# Fitting a minibinder to a helical patch on a Demequina BRCT protein

How do you cover a greasy patch surrounded by charge? This site, on a BRCT domain-containing protein from unclassified Demequina, mixes leucine, methionine and small residues with acids and arginines. A binder has to bury the nonpolar surface without leaving nearby charges stripped of water and unpaired.

Target sequence, possibly one domain of the protein: APVDDVAGADEYLDLLDRVLLDRKISVPERRALDGMATTLGLGAADVARLNRHYMLGVVDATCADDQLTHEERALVIQLAGLLDLADLEVEGLLAAAQARVATVVEGVELKPGDLVVFTGFPEARKAQLREVAEARGLVVWPAVKRGVAAVIAQDPGSGSGKARKAREYGIPVVGDGLLAG

Starting 67-residue minibinder: NSSEEESEEFRSIFELLMRKLREAVESGDKEKVRDVIEVIYIVPYIWPNTSSYEEFYNFLEDLLKSQ

Predicted complex (target, then binder):
């Protein structure tokens, strides 16, 4: 995925995610996004690809283990409109997400050197899980990024920010039972 | 938790922008420097836990006006 490998793409997507929390883009927020894109050397085509990538992640997270509800579909359409995606692009994203629901990712094997991210755990539990992971040779990473092998969540079905971002990048989101075995 | 995740995301963005600012300064392109500073000025308003950044950006804004 060439656009996803652009330096600063993760930071642009993080900014975009923050801007869209209230499902609106204010004038200052638009200037921040445009300014960030300019600062990173992103052209209009690059931004369009990142916006599409963001929307794919939203759709995937929204229907991770179930079909889209009416309300969820309306949200996707609203966000896509804010990002100037064409109706056919939105239809394509929705269709692709439904196809992926039918293809469930099972069984994640972690090997020494793999990066893992924890989300949704109390601090004490996170410390315990870090010790277990490091004893198995895993590298605990503080943020979701490309190259992370798995996000380990207290509730893999939750809407946590890291779990949502993991789904955007196609990173498996699994429970801590993976470390118990 | 989400508060800790938001802090790391903001730090990553801020560090990136500061790196870009340094590059712009080294290039001697005053317009690019101003463009990057405008982004740095706006971003903290998007992160509600960055009220201390407003004081910092007031300082930077005053510095720019003194040019």
């Amino acid at each position: 995925a060439p656009v996803d490998d652009v330096a600063g793409a993760d930071e642009y997507l993080d900014l975009l995610d923050r801007v869209l929390l209230d499902r609106k883009i204010s004038v200052p927020e638009r200037r921040a996004l445009d300014g960030m894109a300019t600062t990173l050397g992103l052209g209009a085509a690059d931004v369009a690809r990142l916006n599409r990538h963001y929307m794919l992640g939203v759709v995937d997270a929204t229907c991770a283990d179930d079909q889209l509800t009416h309300e969820e579909r309306a949200l996707v359409i609203q966000l896509a409109g804010l990002l100037d995606l064409a109706d056919l692009e939105v239809e394509g994203l929705l269709a692709a997400a439904q196809a992926r629901v039918a293809t469930v990712v099972e069984g994640v094997e972690l090997k020494p050197g793999d990066l893992v991210v924890f989300t949704g755990f109390p601090e004490a539990r996170k410390a315990q899980l870090r010790e277990v992971a490091e004893a198995r040779g895993l590298v605990v990473w503080p943020a979701v990024k490309r190259g992370v092998a798995a996000v380990i969540a207290q509730d893999p079905g939750s809407g946590s920010g890291k779990a949502r971002k993991a789904r955007e990048y196609g990173i498996p989101v699994v429970g801590d039972g993976l470390l118990a075995g | 938790n989400s508060s800790e995740e938001e802090s790391e995301e903001f730090r990553s963005i801020f560090e990136l922008l500061m790196r870009k600012l340094r590059e712009a300064v080294e290039s001697g392109d005053k317009e690019k420097v101003r463009d990057v500073i405008e982004v740095i000025y706006i971003v903290p308003y998007i992160w509600p836990n960055t009220s201390s950044y407003e004081e910092f950006y007031n300082f930077l804004e005053d510095l720019l006006k003194s040019q």

All structures and binding effects here are computed, not measured. Residues belong to the binder unless labelled as the target's, and each design is compared with the parent sequence, the best one so far.

## 1. D35A + L60I

D35A + L60I is predicted to bind far more tightly. Asp35, in helix 2, has no lasting contact, whereas Ala35 rests against target Gly35 and Thr38. Glycine leaves a helix surface exposed, and a methyl group probably covers it more cheaply than a carboxylate that must shed water. Position 60, in helix 3, stays off the interface, but its contribution cannot be separated. Elsewhere, Glu38 reaches target Arg31, while Ile13 loses target Leu15 and Met36. Both mutations carry forward.

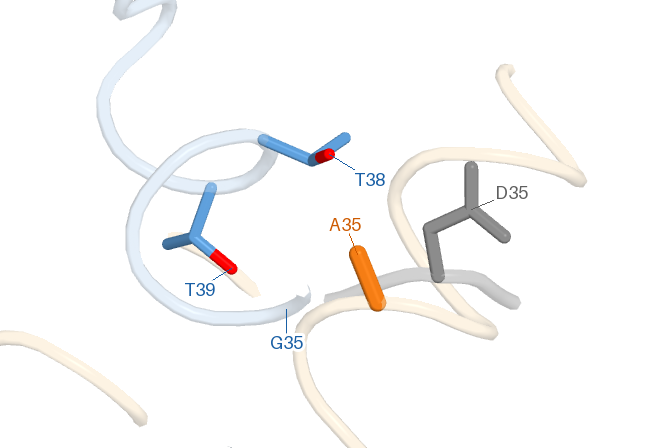
D35A beside target Gly35, Thr38 and Thr39, with the old side chain gray, the new one orange and target residues blue. Each close-up shows one of several predicted models, with close polar atoms joined by dashes; the text follows the consensus of the predictions, so the two can differ.

## 2. E6Q + K20S

E6Q + K20S ranks lower and is dropped. In helix 1, Glu6 forms a salt bridge with target Arg18, which neutral Gln6 only grazes. Lys20 lies against target Thr39, which the shorter serine hardly reaches. Two contacts fade together, so neither can be singled out as the cause.

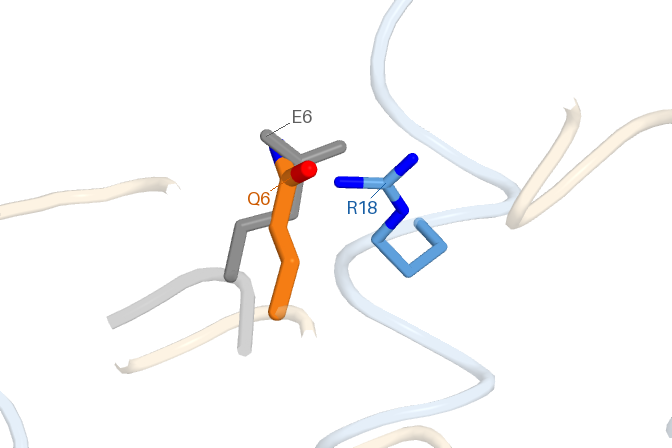
E6Q next to target Arg18.

## 3. E9Q + K32V + I42Q

E9Q + K32V + I42Q underperforms badly in silico, and no reliable binding arrangement emerges. In the parent sequence, Glu9 sits near the like charge of target Asp14 but also pairs with target Arg18. In helix 2, Lys32 skims target Thr38 and Thr39, and Ile42 covers target Pro28, Glu29 and Ala32. A polar amide may be unwelcome against proline and alanine, although either other mutation could contribute.

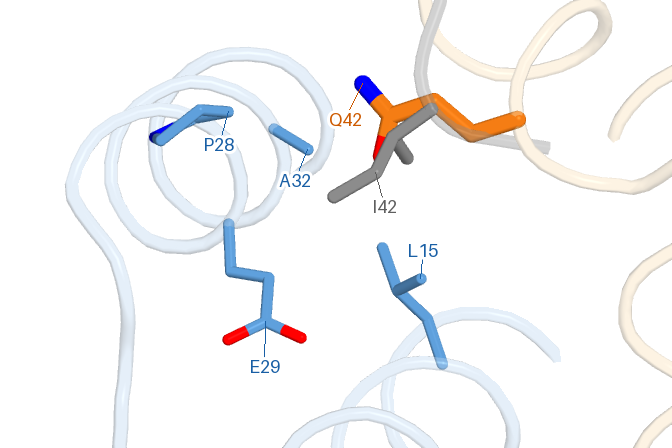
I42Q laid onto the parent's pose, near target Leu15, Pro28, Glu29 and Ala32.

## 4. E5N + V36I

With E5N + V36I, predicted binding is much weaker. Glu5, early in helix 1, has no stable partner, and Asn5 merely brushes target Pro122. In helix 2, Ile36 meets target Thr39 just as valine does. However, the binder shifts and Ala35 leaves target Gly35. Extra bulk at position 36 might lift helix 2, but that mutation is not tested alone.

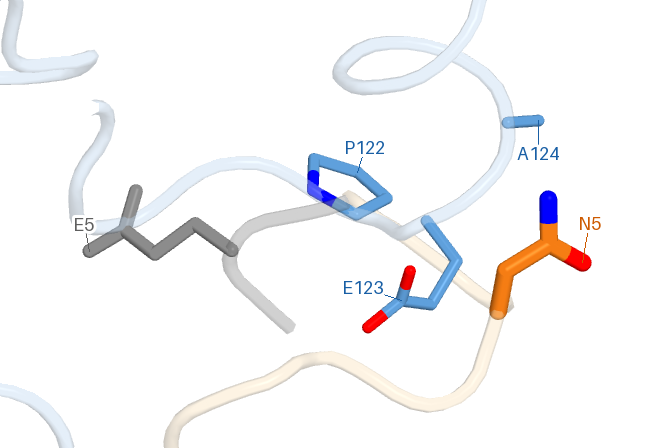
E5N near target Pro122, Glu123 and Ala124, with the old binder laid onto the new pose.

## 5. V39A + N58R + E61K

V39A + N58R + E61K ranks far lower. Val39, in helix 2, spans target Ala32, Gly35 and Met36, while alanine retains only the methionine. Positions 58 and 61, in helix 3, make no persistent contact before or after. An underfilled nonpolar patch is the simplest inference, though the added positive charge could also matter.

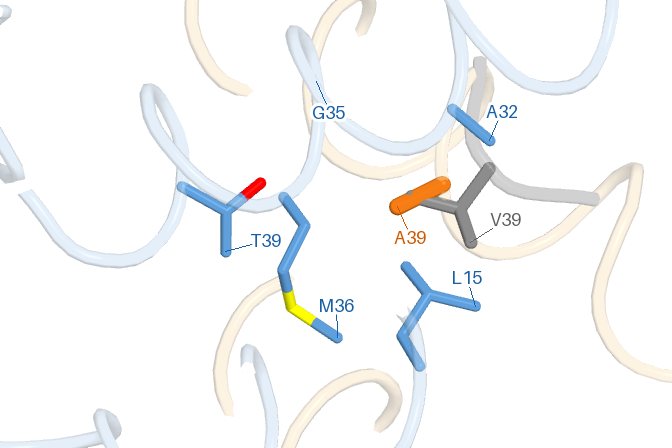
V39A among target Leu15, Ala32, Gly35, Met36 and Thr39.

## 6. S2L + E31R + V36A

S2L + E31R + V36A is predicted to impair binding. Ser2 and Glu31 have no steady partners, whereas Leu2 grazes target Arg18 and Arg31 leans on target Thr38. Ala36 trades valine's packing against target Thr39 for a backbone hydrogen bond. Ile13 and Ile42 also gain contacts, so the interface offers no clear explanation for the drop.

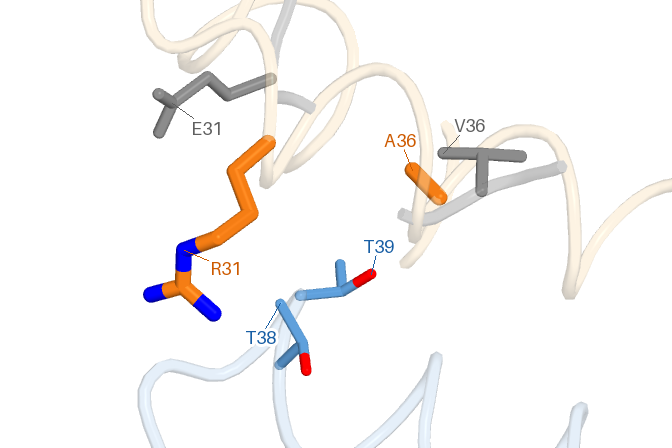
V36A and E31R beside target Thr38 and Thr39.

## 7. I13R + I46V

I13R + I46V ranks far below the parent sequence, with no dependable model of the complex. Ile13, in helix 1, normally lies against target Glu11, and Ile46, in the loop after helix 2, touches target Leu15 and Arg18. Arginine might seem a natural partner for that glutamate, but it probably brings too much bulk and charge near the nonpolar patch. Valine is the milder change chemically.

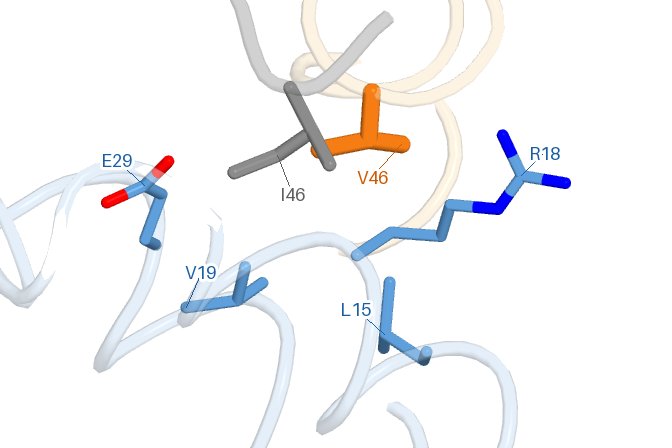
I46V near target Leu15, Arg18, Val19 and Glu29.

## 8. E9Y + L16H

E9Y + L16H is predicted to bind far more weakly, and its placement is uncertain. The parent's Leu16, in helix 1, nestles against target Glu11, Met36 and Leu40. Histidine is flatter and more polar, likely a poor match for methionine and leucine. Tyr9 also gives up the charge that pairs with target Arg18.

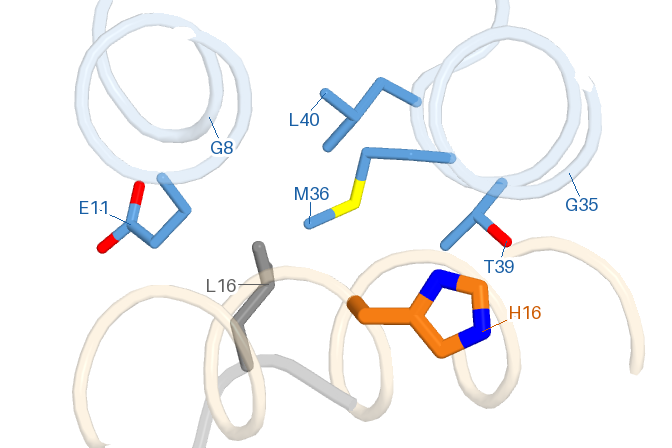
L16H laid onto the parent's pose, with target residues including Glu11, Met36 and Leu40.

## 9. E5R + L16M + V39I

In silico, E5R + L16M + V39I underperforms by a wide margin. Position 5 remains unengaged, Met16 keeps target Glu11, Met36 and Leu40, and Ile39 keeps target Ala32, Gly35 and Met36. The contacts do not explain the loss. Methionine's flexibility, isoleucine's added bulk or the charge reversal could each carry a cost without changing which residues touch.

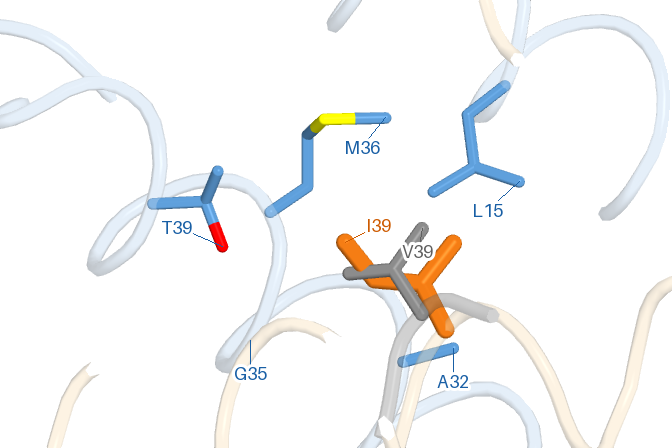
V39I facing target Leu15, Ala32, Gly35, Met36 and Thr39.

## 10. L16I + K20R

L16I + K20R is predicted to impair binding severely. Arg20 keeps lysine's contact with target Thr39, hydrogen-bonds to its backbone and reaches target Leu40. Ile16, however, loses target Met36 and Leu40, keeping only target Glu11. Isoleucine branches closer to the backbone than leucine, and the altered fit plausibly outweighs whatever arginine adds.

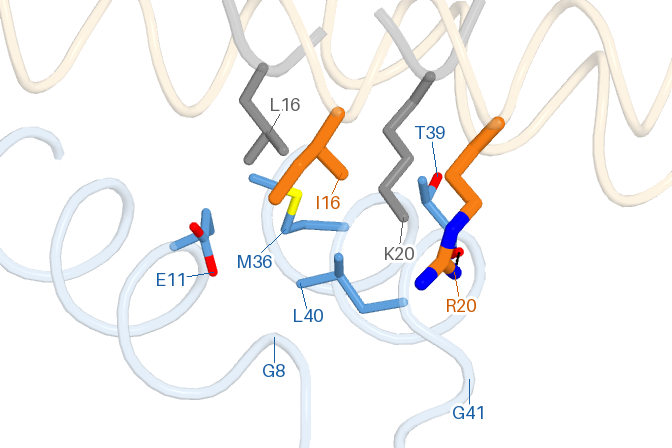
L16I and K20R with target residues including Glu11, Met36, Thr39 and Leu40.

## 11. E6N + I42G + I46V

E6N + I42G + I46V is predicted to improve binding, and all three mutations join the parent sequence. Each side chain shrinks. Asn6 loses the salt bridge to target Arg18, Gly42 only skims target Pro28, Glu29 and Ala32, and Val46 keeps target Arg18 but loses target Leu15.

The binder also repositions, bringing Phe10 onto target Asp14, Leu15 and Arg18. In exchange, Ser12 loses its hydrogen bond to target Glu11, Leu16 leaves target Leu40, and Trp47 leaves target Leu15. Removing bulk may let the aromatic ring settle against leucine and the arginine side chain, but no single mutation can take the credit.

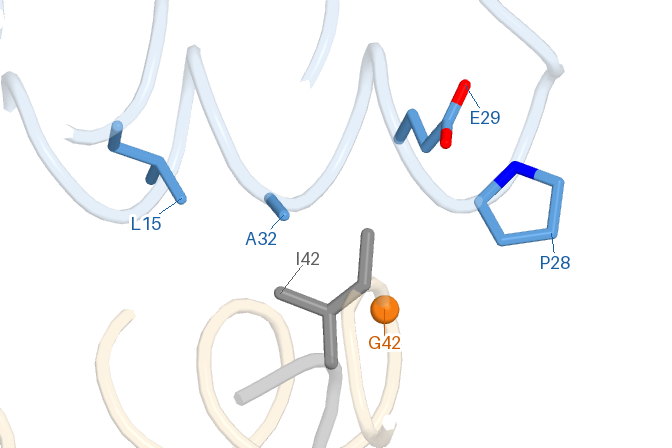
I42G opposite target Leu15, Pro28, Glu29 and Ala32.

## 12. G42Q + V46I

G42Q + V46I ranks far lower than the new parent sequence and cannot be placed reliably. Glutamine adds a long polar side chain where Gly42 just clears target Pro28, Glu29 and Ala32. Isoleucine enlarges the residue lying on target Arg18. Either could crowd the shifted interface, and Gln42 also appears in design 3.

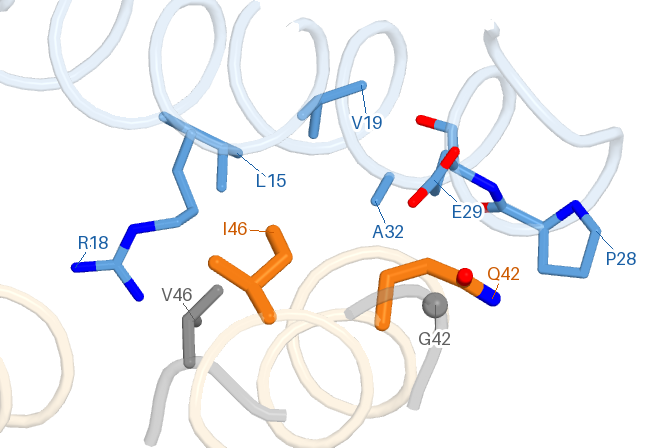
G42Q and V46I laid onto the parent's pose, with target residues including Arg18, Pro28, Glu29 and Ala32.

## 13. S2L + E9Q + G42Q

Much weaker binding is predicted for S2L + E9Q + G42Q, again without a trustworthy complex. Ser2 has no regular contact to lose, and Gln9 should relieve repulsion from target Asp14. That points to Gln42, now present in three poorly ranked designs, though always alongside other mutations.

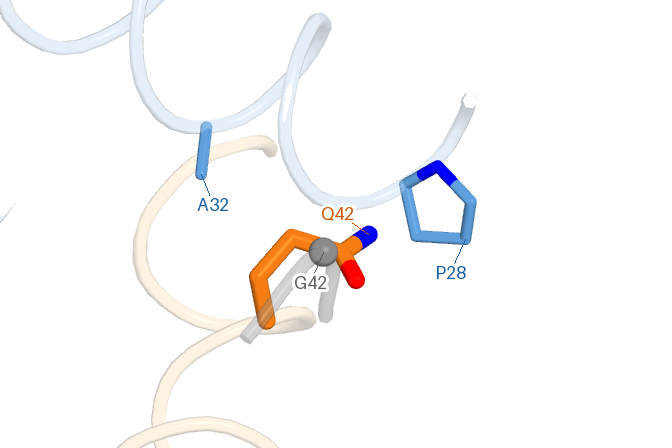
G42Q beside target Pro28 and Ala32.

## 14. V39A + Y45G

V39A + Y45G underperforms heavily in silico, leaving its position on the target unresolved. Alanine again shortens the side chain covering target Ala32, Gly35 and Met36. In the loop, Tyr45 lies on target Arg18 and hydrogen-bonds to target Glu29. Glycine removes both ring and hydroxyl and may loosen the loop, so both mutations are plausible causes.

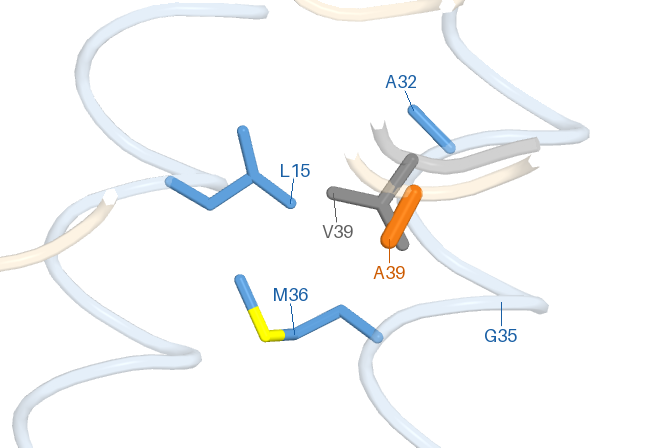
V39A near target Leu15, Ala32, Gly35 and Met36.

## 15. E31R + V36A

E31R + V36A ranks far lower, with no convincing bound arrangement, and the parent sequence stands. Here Glu31 rests on target Thr38 and Val36 on target Thr39. Reversing one charge and trimming the valine may unsettle this end of helix 2. Design 6 contains the same pair and also declines, but neither design separates them.

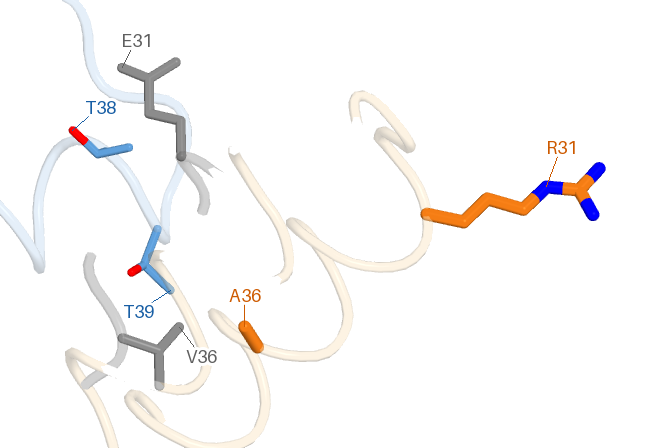
V36A and E31R laid onto the parent's pose, beside target Thr38 and Thr39.

## The resulting binder

Design 11 is the overall best, carrying E6N + D35A + I42G + I46V + L60I. It ranks far higher than the start, and its interface is predicted with confidence.

Final sequence: NSSEENSEEFRSIFELLMRKLREAVESGDKEKVRAVIEVIYGVPYVWPNTSSYEEFYNFIEDLLKSQ

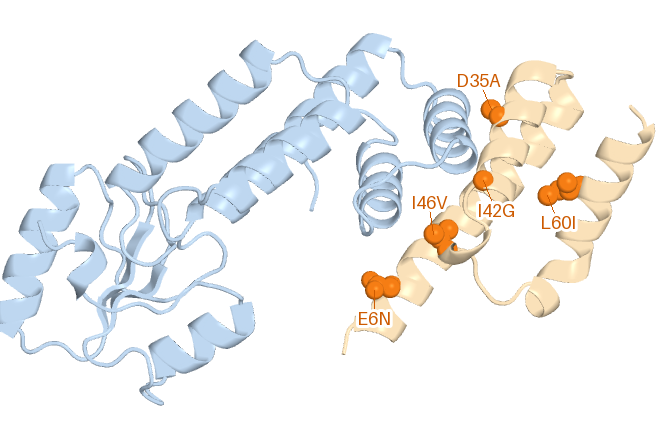
The whole final complex, with the target pale blue, the binder pale orange and side chains that differ from the start as orange spheres.

## What this target wants

The predictions favor compact nonpolar side chains along helix 2: Ala35 over target Gly35 and Thr38, Val36 on target Thr39, and Val39 across target Ala32, Gly35 and Met36. Designs that enlarge or shrink either valine rank lower.

On helix 1, the favored model puts aromatic Phe10 over target Leu15 and Arg18, aliphatic Ile13 and Leu16 against target Glu11, and long Lys20 on target Thr39. In the loop, Val43 covers target Leu15, while Tyr45 and Val46 meet target Arg18 and the tyrosine hydrogen-bonds to target Glu29. Gly42 is favored together with Asn6 and Val46.

Since mutations always come in groups, the warnings are provisional. The predictions argue against glutamine at 42, arginine at 13 or 31, glycine at 45, and replacing Glu9 or Leu16, even with close chemical relatives.